The target was an AlpA family phage regulatory protein from Enterobacterales.

Target sequence: MKQQRKPRAKISTPYPTSGNARKRHTADFLGISDATLNRWEKAGKIPKSFELEKGLSVFDAAEIRSWVDAKKAQREGV

Starting nanobody, numbered sequentially along the chain: DVQLVESGGGLVQPGGSLRLSCAASESIAGIKLLAWYRQGPGEQRELVAVITKSGFGLYADSVKGRFTISRDNAKNMVYLLMSNLRPEDTAVYYCNRVGGGPWGQGTQVTVSS

Backbone model:
Amino acid sequence: MKQQRKPRAKISTPYPTSGNARKRHTADFLGISDATLNRWEKAGKIPKSFELEKGLSVFDAAEIRSWVDAKKAQREGV
Amino acid sequence: DVQLVESGGGLVQPGGSLRLSCAASESIAGIKLLAWYRQGPGEQRELVAVITKSGFGLYADSVKGRFTISRDNAKNMVYLLMSNLRPEDTAVYYCNRVGGGPWGQGTQVTVSS
Repeated sequence: MKQQRKPRAKISTPYPTSGNARKRHTADFLGISDATLNRWEKAGKIPKSFELEKGLSVFDAAEIRSWVDAKKAQREGV
Repeated sequence: DVQLVESGGGLVQPGGSLRLSCAASESIAGIKLLAWYRQGPGEQRELVAVITKSGFGLYADSVKGRFTISRDNAKNMVYLLMSNLRPEDTAVYYCNRVGGGPWGQGTQVTVSS
């Protein structure tokens, strides 16, 4: 008997160009799992989230977009 | 156009350290991505390091763990701290905004015994 995990619901709301974004929205924008995003953050590979208040962590969306652009620049060498 | 002037290059022995500086003609505080590039003899210019507006740095695999990019928005400066230098790091180093132009004259780094 095959066990299946329910697929993670995709976030249809566009990722912000500025302001704050929750971890799930950021992971969806990057096309990765929450677990992968956690690992990258812990390893210092991606700009870190910060807390607006206890239990409410967000990413700076503009910084995440800049990080993506930096990764593209590394790939293209420009 | 912002003009960027590189300095701090020189002759250094393998294993040595050097800090490159990049002085901007106008404010860099609003520039999202600033970078160091290098071009070795007979090679194409390659991206070495890039830094985001908030100071998050990314590095080419060849320099990861040895080089550190930083920016000082108050002084309009970008820096590249190079440690444990190798002969393969010999190149002219350039500072620019990602996707920007024109290129400055660069600063020569030569790693030789």

All structures and effects described here come from computer models, and none has been checked in the lab.

The first variant, K32R in the nanobody's CDR1, was expected to enhance affinity. Lys32 had only grazed Ser66 on a target helix. Arg32 packed against that serine, hydrogen-bonded to it and formed a salt bridge with the target's Asp69. Its broad guanidinium group probably helped it serve both partners. This variant became the current lead.

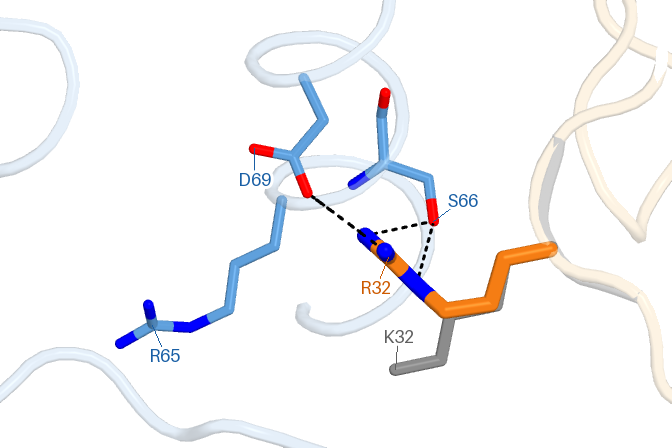
K32R beside target Arg65, Ser66 and Asp69, with the old side chain gray, the new one orange and target residues blue. These views use one predicted model apiece and draw its polar contacts as dashes; a bond that most other predictions lack is treated as absent in the text.

Pairing S54N with L58Y in CDR2 was predicted to reduce affinity sharply. Asn54 gained a hydrogen bond to the target's Asp60 but lost serine's side-chain bond to Glu63. Tyr58 hydrogen-bonded to target Lys71 and Gln74 while giving up leucine's packing on Trp67 and Ala70, and the nanobody's Tyr59 lost its backbone bond to Gln74. The new polar contacts apparently did not cover these losses, though neither substitution could be blamed individually.

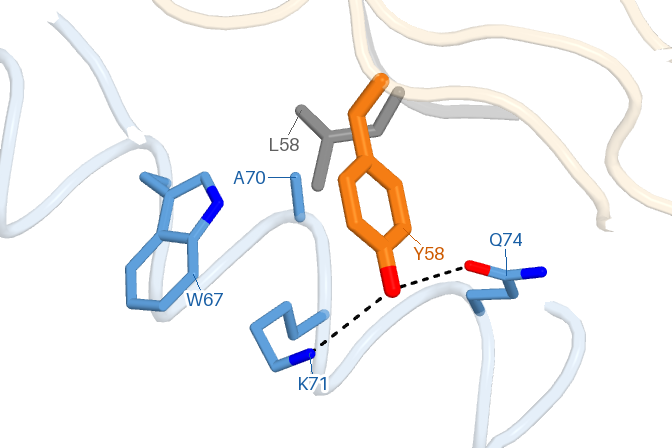
L58Y with target Trp67, Ala70, Lys71 and Gln74.

G99K, in CDR3, left expected affinity about the same. Gly99 had made no lasting contact, and the lysine merely brushed the target's Glu76. The substitution was not kept.

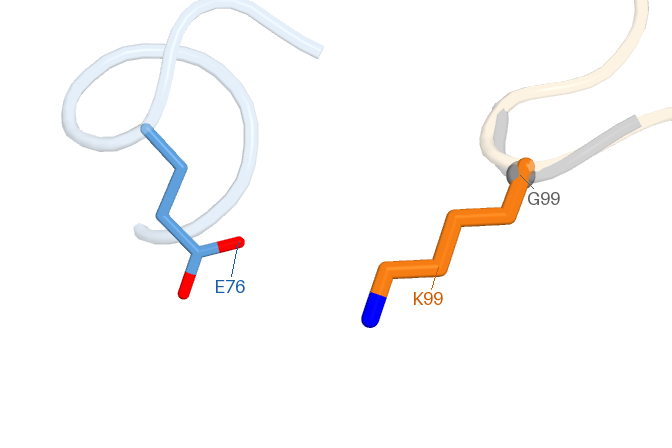
G99K with target Glu76.

With F56Y in CDR2, expected affinity fell steeply. Phe56 had nestled against the target's Gly44–Pro47 loop and Trp67. Tyrosine hydrogen-bonded to the loop backbone but stopped packing on Gly44 and Lys45, and the nanobody's Leu58 lost touch with Gln74. A snug site may have had little room for the added hydroxyl.

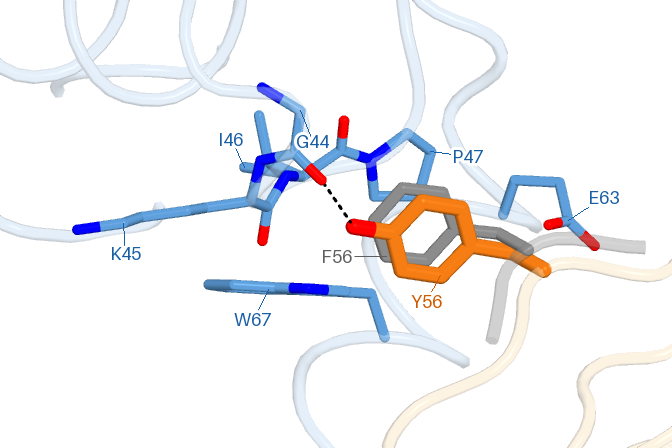
F56Y with target Gly44, Lys45, Ile46, Pro47, Glu63 and Trp67.

Shortening a CDR1 side chain with L33V was expected to reduce affinity. Leu33 had covered Ser66, Asp69 and Ala70 on the target helix, whereas valine reached only the latter two. Nearby nanobody contacts shifted in both directions, with Arg32 bonding to Ser66 through backbone instead of side chain and Leu58 leaving Trp67. Leucine's extra reach seemed to matter.

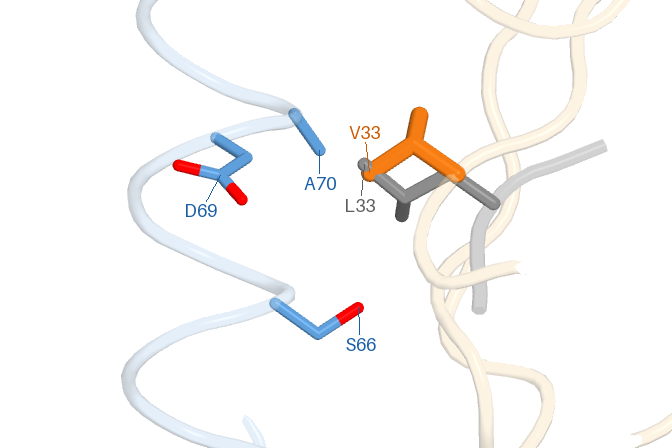
L33V with target Ser66, Asp69 and Ala70.

The CDR2 substitution T52I was expected to enhance affinity. Isoleucine kept threonine's packing on the target's Ser66 but gave up its hydrogen bond to Glu63, and the backbone bonds from nanobody residues 53 and 54 to Glu63 went too. Meanwhile, Val98 in CDR3 gained contact with target Ala73. Better nonpolar burial may have outweighed the lost bonds, although the contacts did not fully explain the gain. The current lead now carried K32R and T52I.

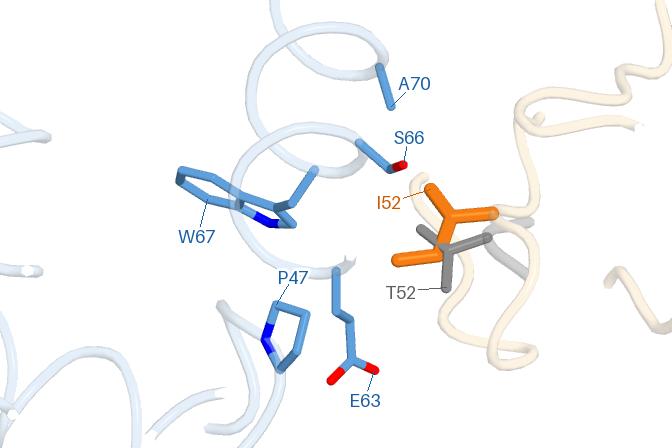
T52I with target Pro47, Glu63, Ser66, Trp67 and Ala70.

Predicted affinity rose when K53E in CDR2 was combined with G99K. Neither old residue had held a stable contact. Glu53 now hydrogen-bonded to the target's Ser66, and Lys99 packed on Val78 at the target's C-terminus. The earlier neutral result for G99K pointed toward the glutamate, but the lysine sat differently here, so the credit remained uncertain. Both substitutions joined the current lead.

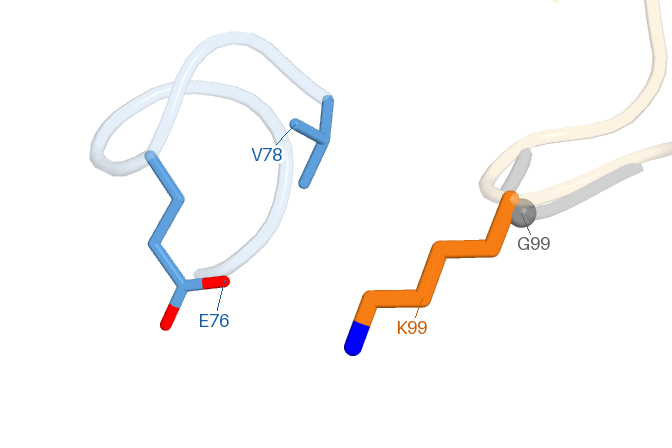
G99K with target Glu76 and Val78.

Introducing I52F and F56Y together was expected to reduce affinity greatly. In the current lead, Ile52 lay against the target's Ser66 and Trp67, with Phe56 on the same tryptophan and the adjoining loop. The variant could not be placed reliably on the target, so its contacts were unknown. Crowding was plausible, but F56Y had already been costly alone, leaving the role of Phe52 unclear.

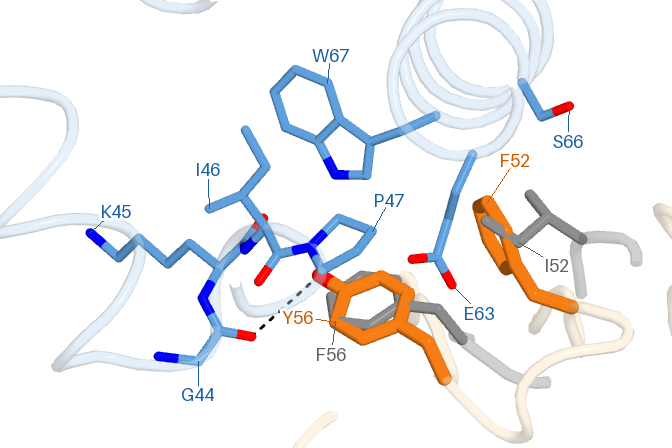
F56Y and I52F with target Gly44, Lys45, Ile46, Pro47, Glu63, Ser66 and Trp67.

F56L lowered expected affinity. Leucine held on to the target's Ile46 and Pro47 but lost Gly44, Lys45 and Trp67. Being hydrophobic was apparently not enough without the broad, flat ring that spanned loop and helix.

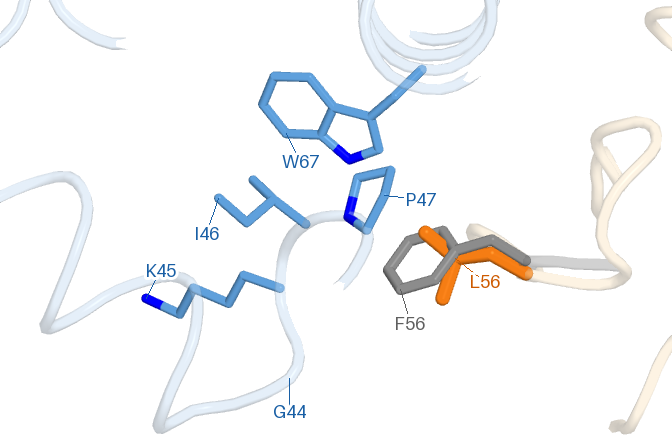
F56L with target Gly44, Lys45, Ile46, Pro47 and Trp67.

The reversion I52T was also expected to reduce affinity. Threonine still touched the target's Ser66 but no longer packed on Trp67, supporting the idea that this position suited a somewhat larger, nonpolar side chain.

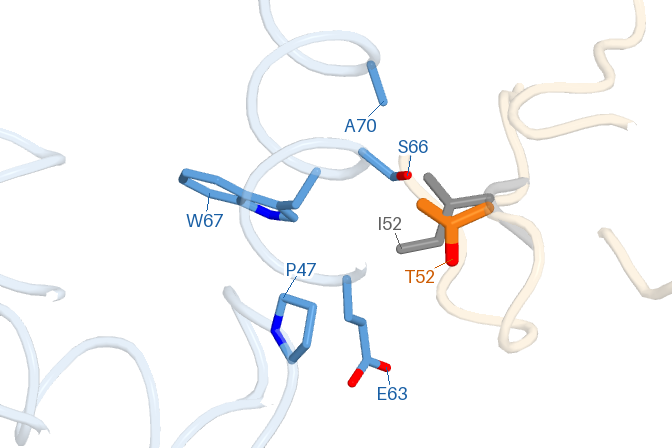
I52T with target Pro47, Glu63, Ser66, Trp67 and Ala70.

A variant carrying L33T and the CDR2 substitution Y59H came out with lower predicted affinity. Thr33 only skimmed the target's Ser66, Asp69 and Ala70, where leucine had packed. Packing also disappeared between nanobody Arg32 and Ser66, and between framework Leu47 and Gln74. His59 preserved the backbone bond to Gln74, so the shorter residue at 33 was the likelier cause, echoing L33V, though it was not tested alone.

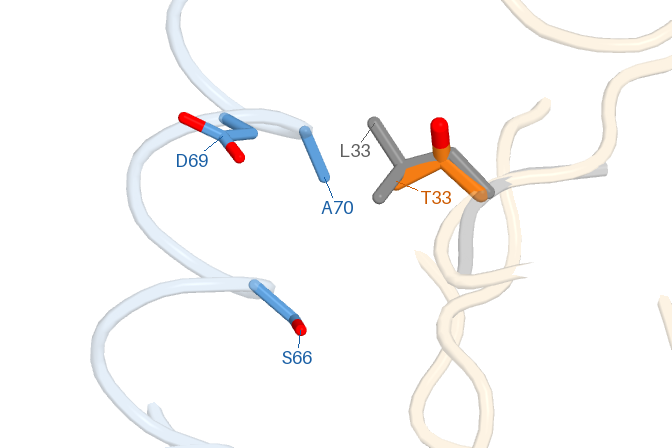
L33T with target Ser66, Asp69 and Ala70.

For F56I, the expected reduction in affinity was large. Of the target surface that phenylalanine had covered, isoleucine retained only Pro47. Branching close to the backbone probably left it even less able than leucine to fill the site.

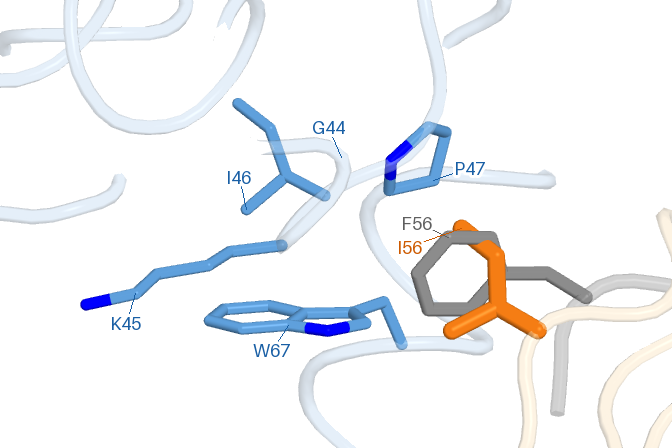
F56I with target Gly44, Lys45, Ile46, Pro47 and Trp67.

Combining F56R with L58I was predicted to weaken binding substantially. Arg56 reached the target's Ile46, Pro47 and Trp67 and hydrogen-bonded to the loop backbone, but lost the packing on Gly44 and Lys45. Ile58 kept leucine's contacts and added Gln74, while the nanobody's Lys99 slipped off Val78. The resemblance to F56Y suggested that polar bonds to this loop were a poor exchange for phenylalanine's fit.

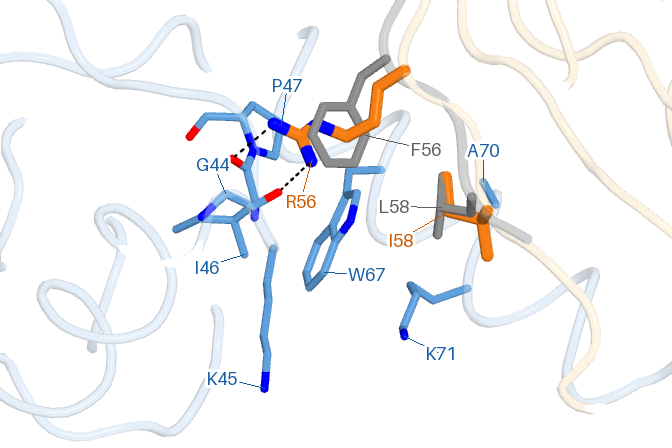
F56R and L58I with target Gly44, Lys45, Ile46, Pro47, Trp67, Ala70 and Lys71.

L33Q together with L58K was expected to reduce affinity severely. The two leucines had rested along the target helix, both touching Ala70, and without them no dependable binding arrangement emerged. Polar replacements may have disrupted this nonpolar patch, and Lys58 could have been repelled by the target's Lys71, but the two effects could not be separated.

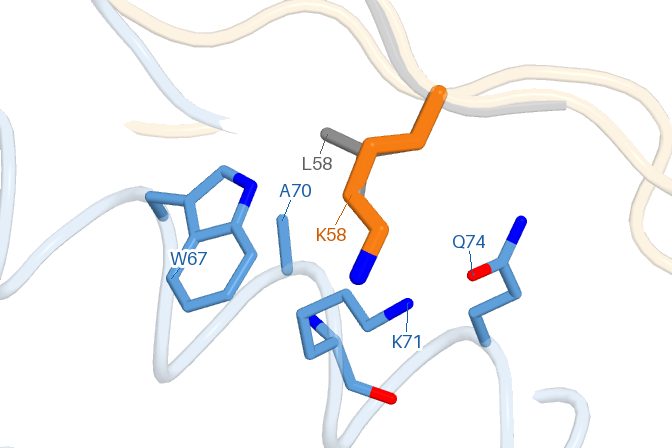
L58K, laid onto the earlier design's pose, with target Trp67, Ala70, Lys71 and Gln74.

Expected affinity declined with R32K plus L58N. Lys32 kept the packing on target Ser66 and the salt bridge to Asp69, but not the hydrogen bond to Ser66. Asn58 made only glancing contact where leucine had packed on Trp67, Ala70 and Lys71, and the backbone bond to Gln74 passed from the nanobody's Tyr59 to its Leu47. Either substitution could have contributed.

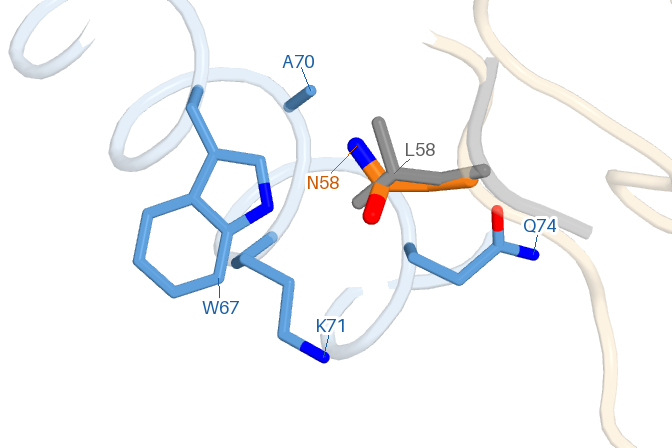
L58N with target Trp67, Ala70, Lys71 and Gln74.

When I52T was paired with K99R, affinity was again expected to drop. Thr52 hydrogen-bonded to the target's Glu63 but lost Trp67. Arg99 stayed on Val78 and added a salt bridge to Glu76. In the framework, Tyr37 gained a bond to the Val78 backbone and Leu47 left Gly77. Since I52T alone had been unfavorable, the new polar contacts apparently failed to make up for it.

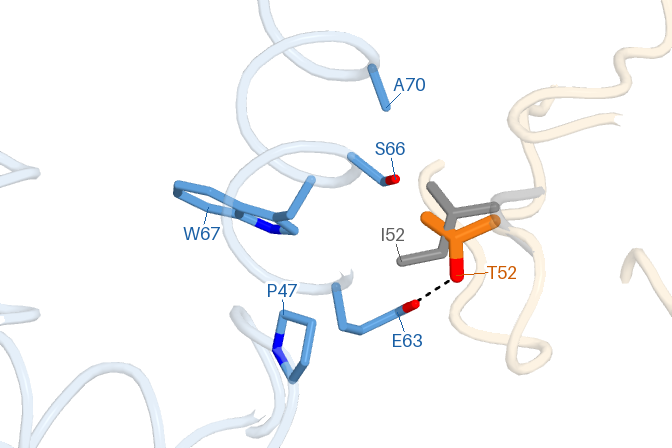
I52T with target Pro47, Glu63, Ser66, Trp67 and Ala70.

On its own, L58I made little difference to expected affinity and was not adopted. Isoleucine still packed on the target's Ala70 and Lys71, trading Trp67 for Gln74. This tolerance suggested that F56R had caused most of the loss when the two were combined.

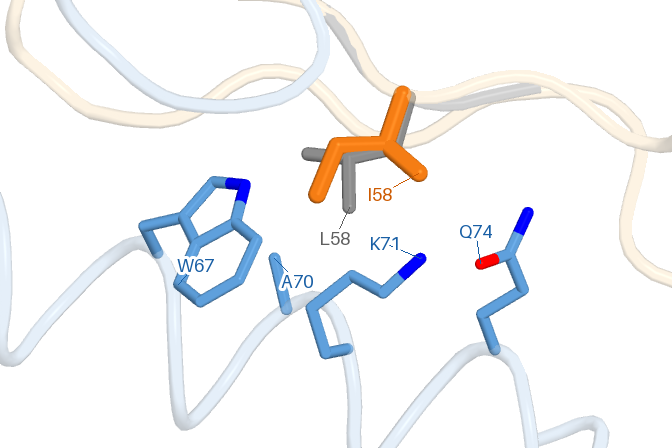
L58I with target Trp67, Ala70, Lys71 and Gln74.

The best design overall carried K32R, T52I, K53E and G99K. Its interface was modelled with confidence, and its predicted affinity was far above that of the starting nanobody.

Final sequence: DVQLVESGGGLVQPGGSLRLSCAASESIAGIRLLAWYRQGPGEQRELVAVIIESGFGLYADSVKGRFTISRDNAKNMVYLLMSNLRPEDTAVYYCNRVKGGPWGQGTQVTVSS

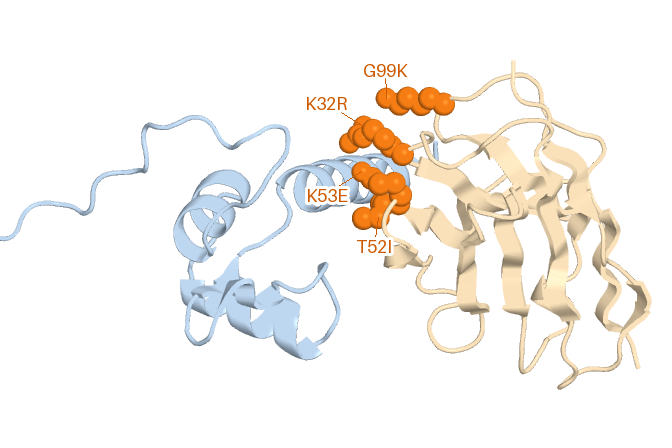
The final complex, with the target pale blue, the nanobody pale orange and the side chains that differ from the start as orange spheres.

For this target, the predictions favored close nonpolar packing along the helix around Trp67 and Ala70 and against the Gly44–Pro47 loop. Nanobody position 56 was especially demanding, with phenylalanine beating every replacement tried. Leucine was preferred at 33, isoleucine at 52, and either leucine or isoleucine at 58.

Polar contacts complemented that core. The models favored arginine at nanobody position 32, facing the target's Ser66 and Asp69, and supported glutamate at 53 when paired with lysine at 99. The best design also kept Ser54 bonded to target Glu63 and the Tyr59 backbone bonded to Gln74, while its Tyr37, Leu47, Val98 and Lys99 covered the target's C-terminal end.

The predictions argued against shortening the side chains at 33, 52 or 56, and against polar or charged residues at those positions. They pointed the same way for polar residues at 58, although those were only tried alongside other substitutions. Extra hydrogen bonds and salt bridges did not improve predicted affinity when they came at the expense of core packing.